Engineer: The target is segregation and condensation protein B from an unclassified Spirochaetota bacterium, possibly just one domain of it: MGEGVSNRTVQLVEALLFLENGPVNIKYLSQVTGEKREFVKEAVALIGERLRRCESSLTVIENEKGDYQLAVIPELYEILGKRYDTRKKLSLSPQALETLAIIAYKQPITRTEIEKIRGVGVGHILRLLLEHEMIRICGKKDVPGKPALYATTKNFLKFFGLLSLRDLPSLSEFERG

The starting design is a 78-residue minibinder: MKEALEYLKEITDDEELKEIIEEILETGIDPEDPEFKKARERLMEFASRAVNSPDYDSNGQGLIIFYAMMLVVAGIKR

Predicted structure:
């Protein structure tokens, strides 16, 4: 048992790394577990050590942003080839692209407004788009609750080969039909 | 929308995209038509594959892909 971090916390961090199936930042891990960041780092280190000791096919890696994720050990990549790549890469599902388009044309816009247009929840998509810096929070709407307003970024412009938002195809008012 | 779809078909040299657009136009662009919904889903799947491709070229394909996205979003009346 590591001093200062409980086995339950280690289990929660490991479960989150598994369930999120991708890079997870330390702030998120701290929020969900209710632990200080230093204890989360200790838990991640313990998980990695346990995986190594048991000669697991898995390990914990840290990316340039300091995010953590479970990954297959490098030795097995040659055997498995690129068929299974655990490194983070930009992957925009049809639903994510639709949400991104709504933001591009109706920004600044809140999550609730996006959900009204989409008819479904978009929380996970907004998280993905924020993580890849395709969108940003540009303010808060002056109504009760002060919800975040979303807008596109310079990275969005570069990704689609646009010089400015004025290069978007004209759509007089992108609203309800 | 029909005008926008025909414009997109004219500016693209991608045969698969042209085929998808023709499919949409053949359905009469009726939001309640299952064939229109299927073709629209095909368009978004095309866009997703294109932007996720290792060969994706933002200078040549980005604006065309975004036109496809815009047409789908503009067609969502509900």
């Amino acid at each position: 048992m590591g001093e200062g971090v409980s086995n339950r916390t280690v289990q929660l961090v490991e479960a989150l790394l598994f369930l999120e199936n991708g890079p997870v930042n330390i702030k998120y891990l701290s929020q969900v577990t209710g632990e200080k960041r230093e204890f989360v780092k200790e838990a991640v280190a313990l998980i990695g050590e346990r995986l190594r000791r048991c000669e697991s096919s898995l390990t914990v890696i840290e990316n340039e942003k300091g995010d953590y994720q479970l990954a297959v050990i490098p030795e097995l990549y040659e055997i498995l080839g690129k068929r299974y790549d655990t490194r983070k890469k930009l992957s925009l599902s049809p639903q994510a692209l639709e949400t991104l388009a709504i933001i591009a044309y109706k920004q600044p816009i809140t999550r609730t407004e996006i959900e009204k247009i989409r008819g479904v929840g978009v929380g996970h998509i907004l998280r993905l788009l924020l993580e890849h810096e395709m969108i940003r929070i540009c303010g808060k709407k002056d109504v009760p609750g002060k919800p975040a307003l979303y807008a596109t970024t310079k990275n969005f412009l570069k990704f689609f080969g646009l010089l400015s938002l004025r290069d978007l195809p004209s759509l007089s008012e992108f609203e309800r039909g | 929308m029909k005008e926008a779809l025909e414009y997109l078909k004219e500016i693209t040299d991608d045969e698969e995209l042209k085929e998808i657009i023709e499919e949409i136009l053949e359905t009469g662009i009726d939001p309640e038509d299952p064939e229109f919904k299927k073709a629209r889903e095909r368009l978004m799947e095309f866009a997703s594959r294109a932007v996720n491709s290792p060969d994706y070229d933002s200078n040549g394909q980005g604006l065309i892909i975004f036109y496809a996205m815009m047409l789908v979003v503009a067609g969502i009346k509900r």

What is the site like?

Analyst: It is largely hydrophobic, formed by target helices bearing L97, A101, Y105, F159 and F160, and loops bearing L92, L168 and P169. Target E98 adds a negative charge. The binder faces it mainly with helices 3 and 4 and the loop between them. All structures and outcomes here are computed, with each effect judged by comparing predicted interfaces, so nothing is measured.

Engineer: Each variant is compared with the best design so far, the incumbent. What does N to V at position 52, in binder helix 3, do?

Analyst: The modelled interaction gets much weaker. Binder N52 lies against target S91 and hydrogen-bonds to the backbone of L92. Valine has no polar group to make that bond, which probably matters, though the variant's placement is too uncertain to read contacts from.

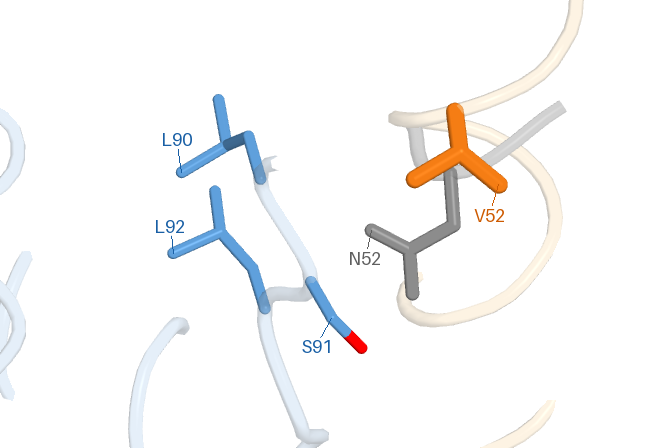
N to V at position 52, overlaid on the earlier design's pose near target L90, S91 and L92, with the old side chain gray, the new one orange and target residues blue. Each close-up shows one of several predicted models, with close polar atoms joined by dashes; some don't hold up in repeat predictions, and the text doesn't count them.

Engineer: And Y to F at position 56, in the binder's loop?

Analyst: The modelled interaction is essentially unchanged. Y56 rests against target F159 and hydrogen-bonds to its backbone. Phenylalanine gives up the bond but keeps the contact, so the hydroxyl appears dispensable. The starting design remains the incumbent.

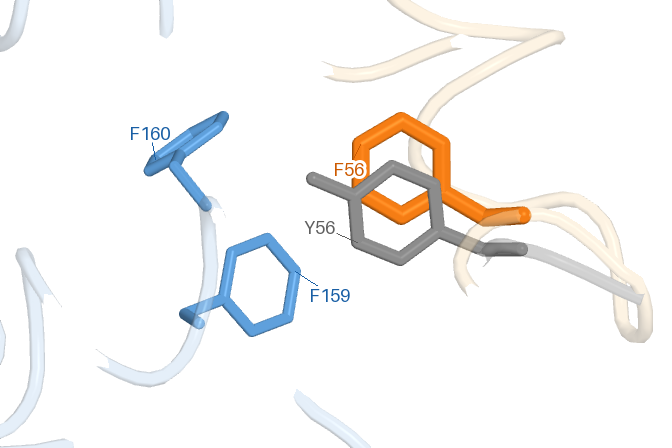
Y to F at position 56, with target F159 and F160.

Engineer: What about M to R at position 44, in helix 3?

Analyst: That makes the modelled interaction far weaker. Binder M44 touches target P94, L97 and E98. Arginine might seem a natural partner for the glutamate, but the prediction cannot settle on a binding arrangement. Perhaps such a long, positively charged side chain is hard to fit beside the proline and leucine.

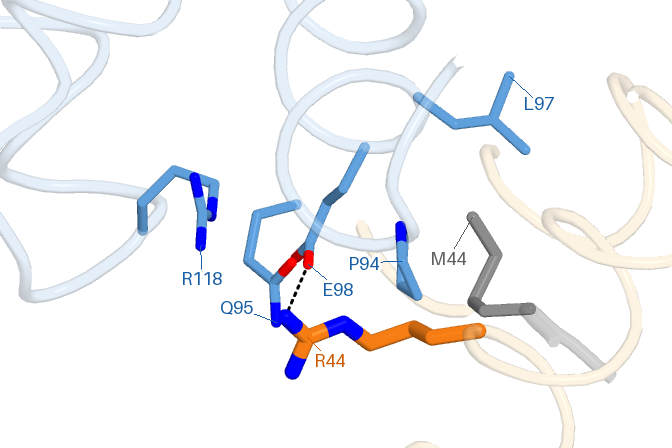
M to R at position 44, with target P94, Q95, L97, E98 and R118.

Engineer: Suppose we swap Y to R at position 56.

Analyst: The modelled interaction weakens, and no reliable pose emerges. Since phenylalanine is tolerated here and arginine is not, the useful feature seems to be an aromatic ring against target F159.

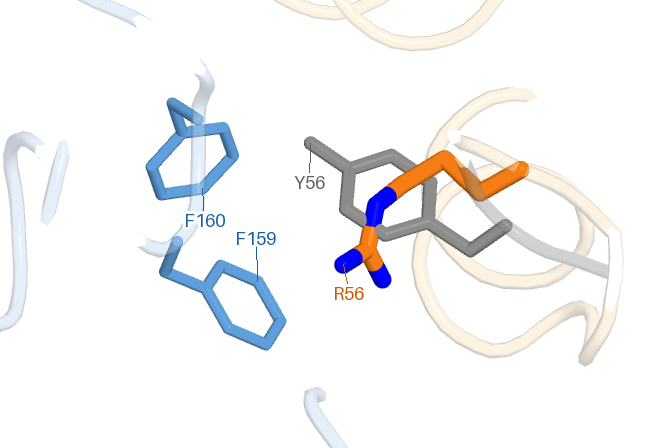
Y to R at position 56, with target F159 and F160.

Engineer: How does F to K at position 66, in helix 4, fare?

Analyst: The modelled interaction holds about level. Binder F66 sits among target A104, Y105, F156, F160 and L168, whereas lysine lies against L162 and P169. Elsewhere, binder M1 reaches target F174, I65 reaches F160, and M69 trades L97 for L100. These new contacts may offset the loss of the ring, but the swap is not kept.

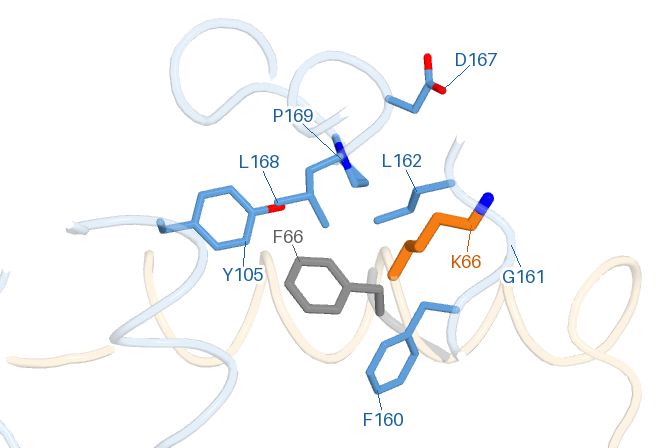
F to K at position 66, with target Y105, F160, L162, L168 and P169 among the residues shown.

Engineer: What happens with N to W at position 52?

Analyst: The modelled interaction becomes much weaker, with no dependable placement for the binder. Tryptophan is far bulkier than asparagine and is unlikely to reproduce its bond to the backbone of target L92. Together with valine, it suggests that this spot needs a compact polar side chain.

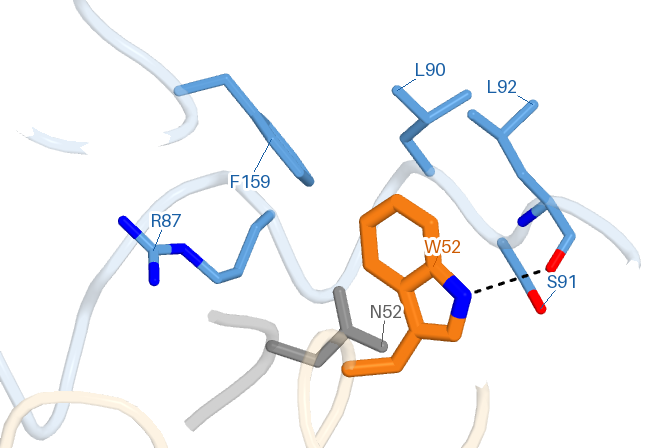
N to W at position 52, with target R87, L90, S91, L92 and F159.

Engineer: And M to L at position 69, in helix 4?

Analyst: There is little change in the modelled interaction. Binder M69 contacts target L97, A101 and F160, and leucine keeps L97 and F160 while losing A101. Either hydrophobic side chain seems adequate for this nonpolar patch. Methionine stays.

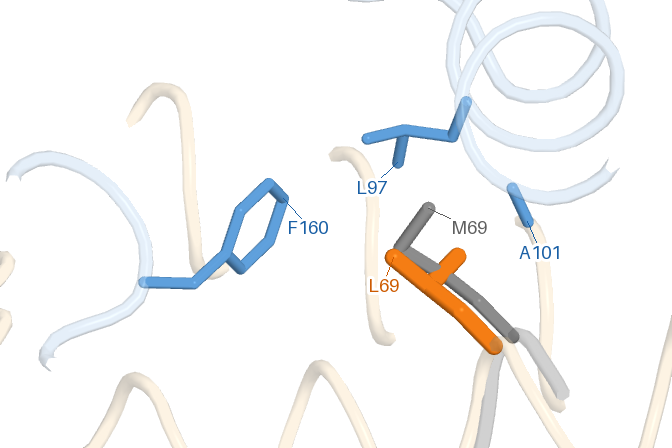
M to L at position 69, with target L97, A101 and F160.

Engineer: What comes of E to F at position 45, in helix 3?

Analyst: The modelled interaction stays about the same. The glutamate only grazes target P94, and so does the phenylalanine, so the ring finds little to cover. Binder I76 picks up target I102, without evident benefit.

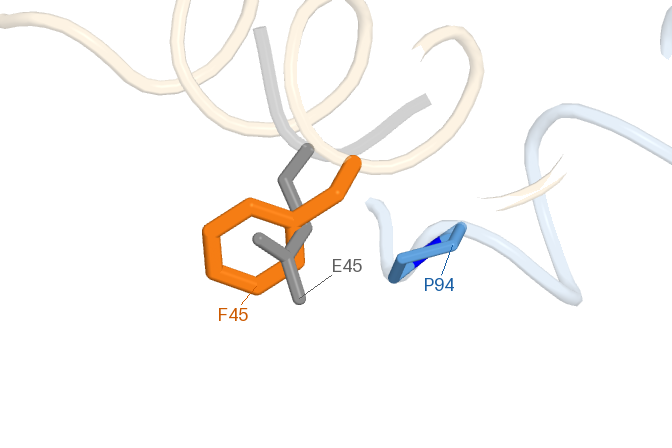
E to F at position 45, with target P94.

Engineer: How about V to L at position 51, also in helix 3?

Analyst: This gives a weaker modelled interaction. Binder V51 nestles against target L92, L97 and F159. Leucine gains F160 but loses L92, while binder Y56 loses its packing against F159 and M69 loses F160. The longer side chain may be displacing its neighbours in a space that valine already fills.

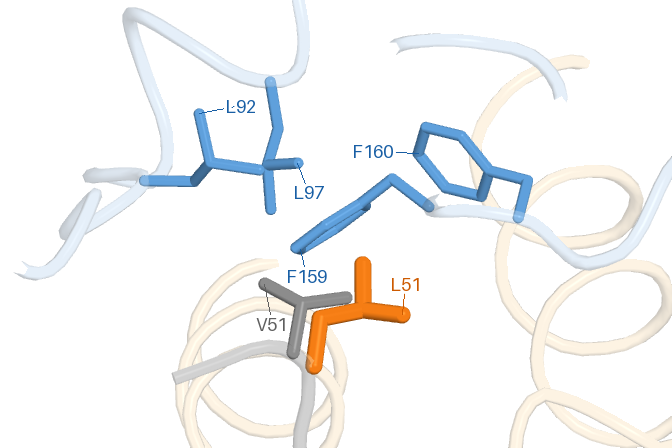
V to L at position 51, with target L92, L97, F159 and F160.

Engineer: What does I to N at position 76, near the end of helix 4, do?

Analyst: It leaves the modelled interaction roughly where it is. Isoleucine leans on target E98, and asparagine hydrogen-bonds to it instead. The two ways of meeting the glutamate look comparable, and the starting design is still the incumbent.

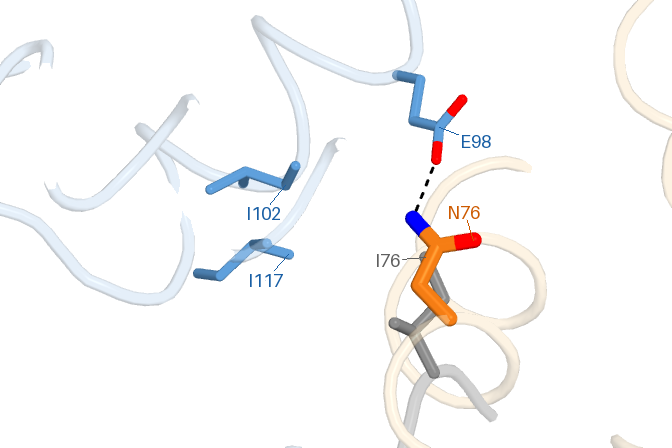
I to N at position 76, with the old binder overlaid on the new pose beside target E98, I102 and I117.

Engineer: And F to M at position 66?

Analyst: The modelled interaction gets stronger, making this variant the incumbent. Methionine leaves target A104, Y105, F156 and F160, keeps L168, and adds L162 and P169. Binder I65 now meets F160, V73 meets Y105 and M69 meets L100, although V51 and M69 both lose L97. Lysine produces a partly similar shift without a gain. My inference is that a flexible chain fits here, and an uncharged one better suits the leucines and proline.

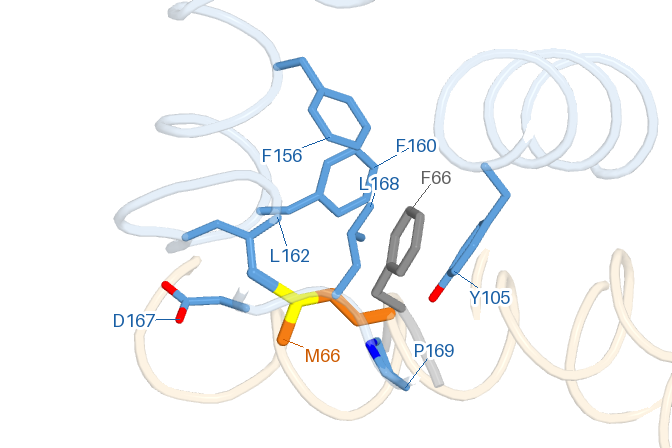
F to M at position 66, with target Y105, F156, F160, L162, D167, L168 and P169.

Engineer: With M66 in place, what about S to G at position 48, in helix 3?

Analyst: The modelled interaction weakens sharply. Binder S48 hydrogen-bonds to the backbone of target L92 and sits against P94. Glycine loses both and only brushes L92 and L97. Serine's hydroxyl probably helps N52 hold that loop, and glycine may also loosen the binder's helix. Serine stays.

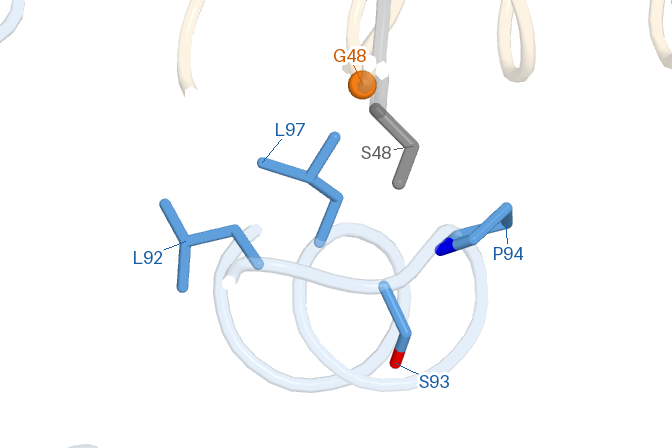
S to G at position 48, with target L92, S93, P94 and L97.

Engineer: How does S to P at position 58, in helix 4, turn out?

Analyst: A stronger modelled interaction results, and P58 joins M66 in the incumbent. The serine merely skims target K158 through G161, while proline settles against F159. Binder V51 and M69 regain L97 and M66 gains F156, though M69 loses L100 and M70 loses F174. Proline is often comfortable at the start of a helix, and here it plausibly steadies the backbone while offering a nonpolar ring to the phenylalanine.

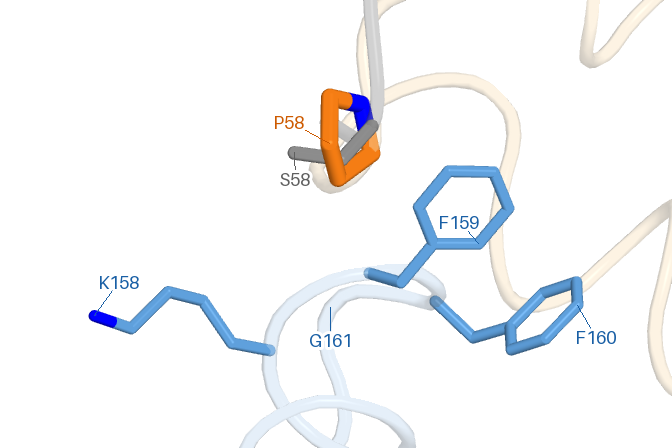
S to P at position 58, with target K158, F159, F160 and G161.

Engineer: What about M to S at position 44?

Analyst: The modelled interaction strengthens, so S44 is carried forward with P58 and M66. Serine gives up methionine's contacts with target P94 and L97, but stays against E98 and hydrogen-bonds to it. Binder M69 also reaches E98, and M66 gains a backbone hydrogen bond with target Y105, while V51 loses L97. A small hydrogen-bond donor may meet the glutamate without the crowding that arginine could cause, though the arginine swap is made in the starting design.

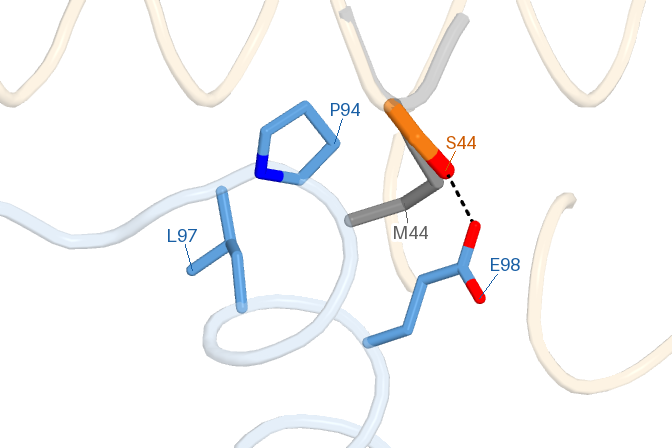
M to S at position 44, with target P94, L97 and E98.

Engineer: And G to S at position 62, in helix 4?

Analyst: The modelled interaction gets far weaker. Either residue makes only glancing contact with target F160, so the local contacts explain little. Elsewhere, binder P58 loses F159, L63 loses P169, and M66 gains L162 but loses its backbone bond with Y105. Even a small side chain may nudge helix 4 out of position. Glycine stays.

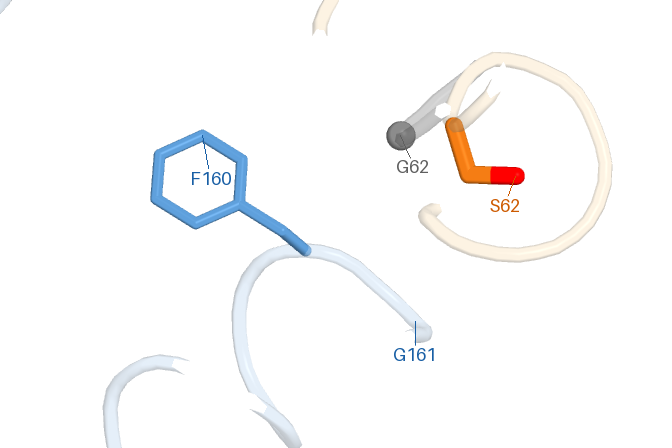
G to S at position 62, with target F160 and G161.

Engineer: Which design is best overall?

Analyst: The one with F to M at position 66, S to P at position 58 and M to S at position 44. Its modelled interaction is much stronger than the starting design's, and its interface is predicted with confidence: MKEALEYLKEITDDEELKEIIEEILETGIDPEDPEFKKARERLSEFASRAVNSPDYDPNGQGLIIMYAMMLVVAGIKR

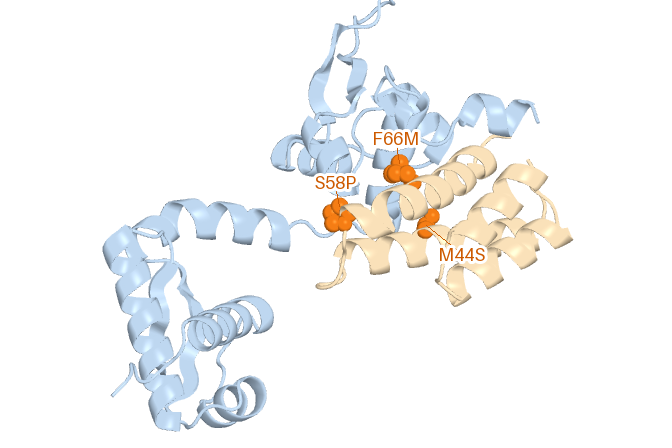
The final complex, with the target pale blue, the binder pale orange and side chains that differ from the start as orange spheres.

Engineer: So what does this target want from a binder?

Analyst: The predictions favor compact polar side chains along helix 3, with binder S48 and N52 bonding to the backbone of target L92, and S44 bonding to E98. Around target F159, they favor valine at binder position 51, an aromatic ring at 56 and proline at 58.

On helix 4, they favor glycine at 62 and a flexible, uncharged methionine at 66, amid target Y105, F156, F160, L168 and P169. Position 69 accepts methionine or leucine against target L97. Binder M70 and V73 extend the hydrophobic face, although no variant tests them, and positions 45 and 76 tolerate the swaps tried.

The predictions argue against arginine at 44 or 56, extra bulk at 51 or 62, and any swap at 48 or 52 that sacrifices a hydrogen bond to the target's backbone.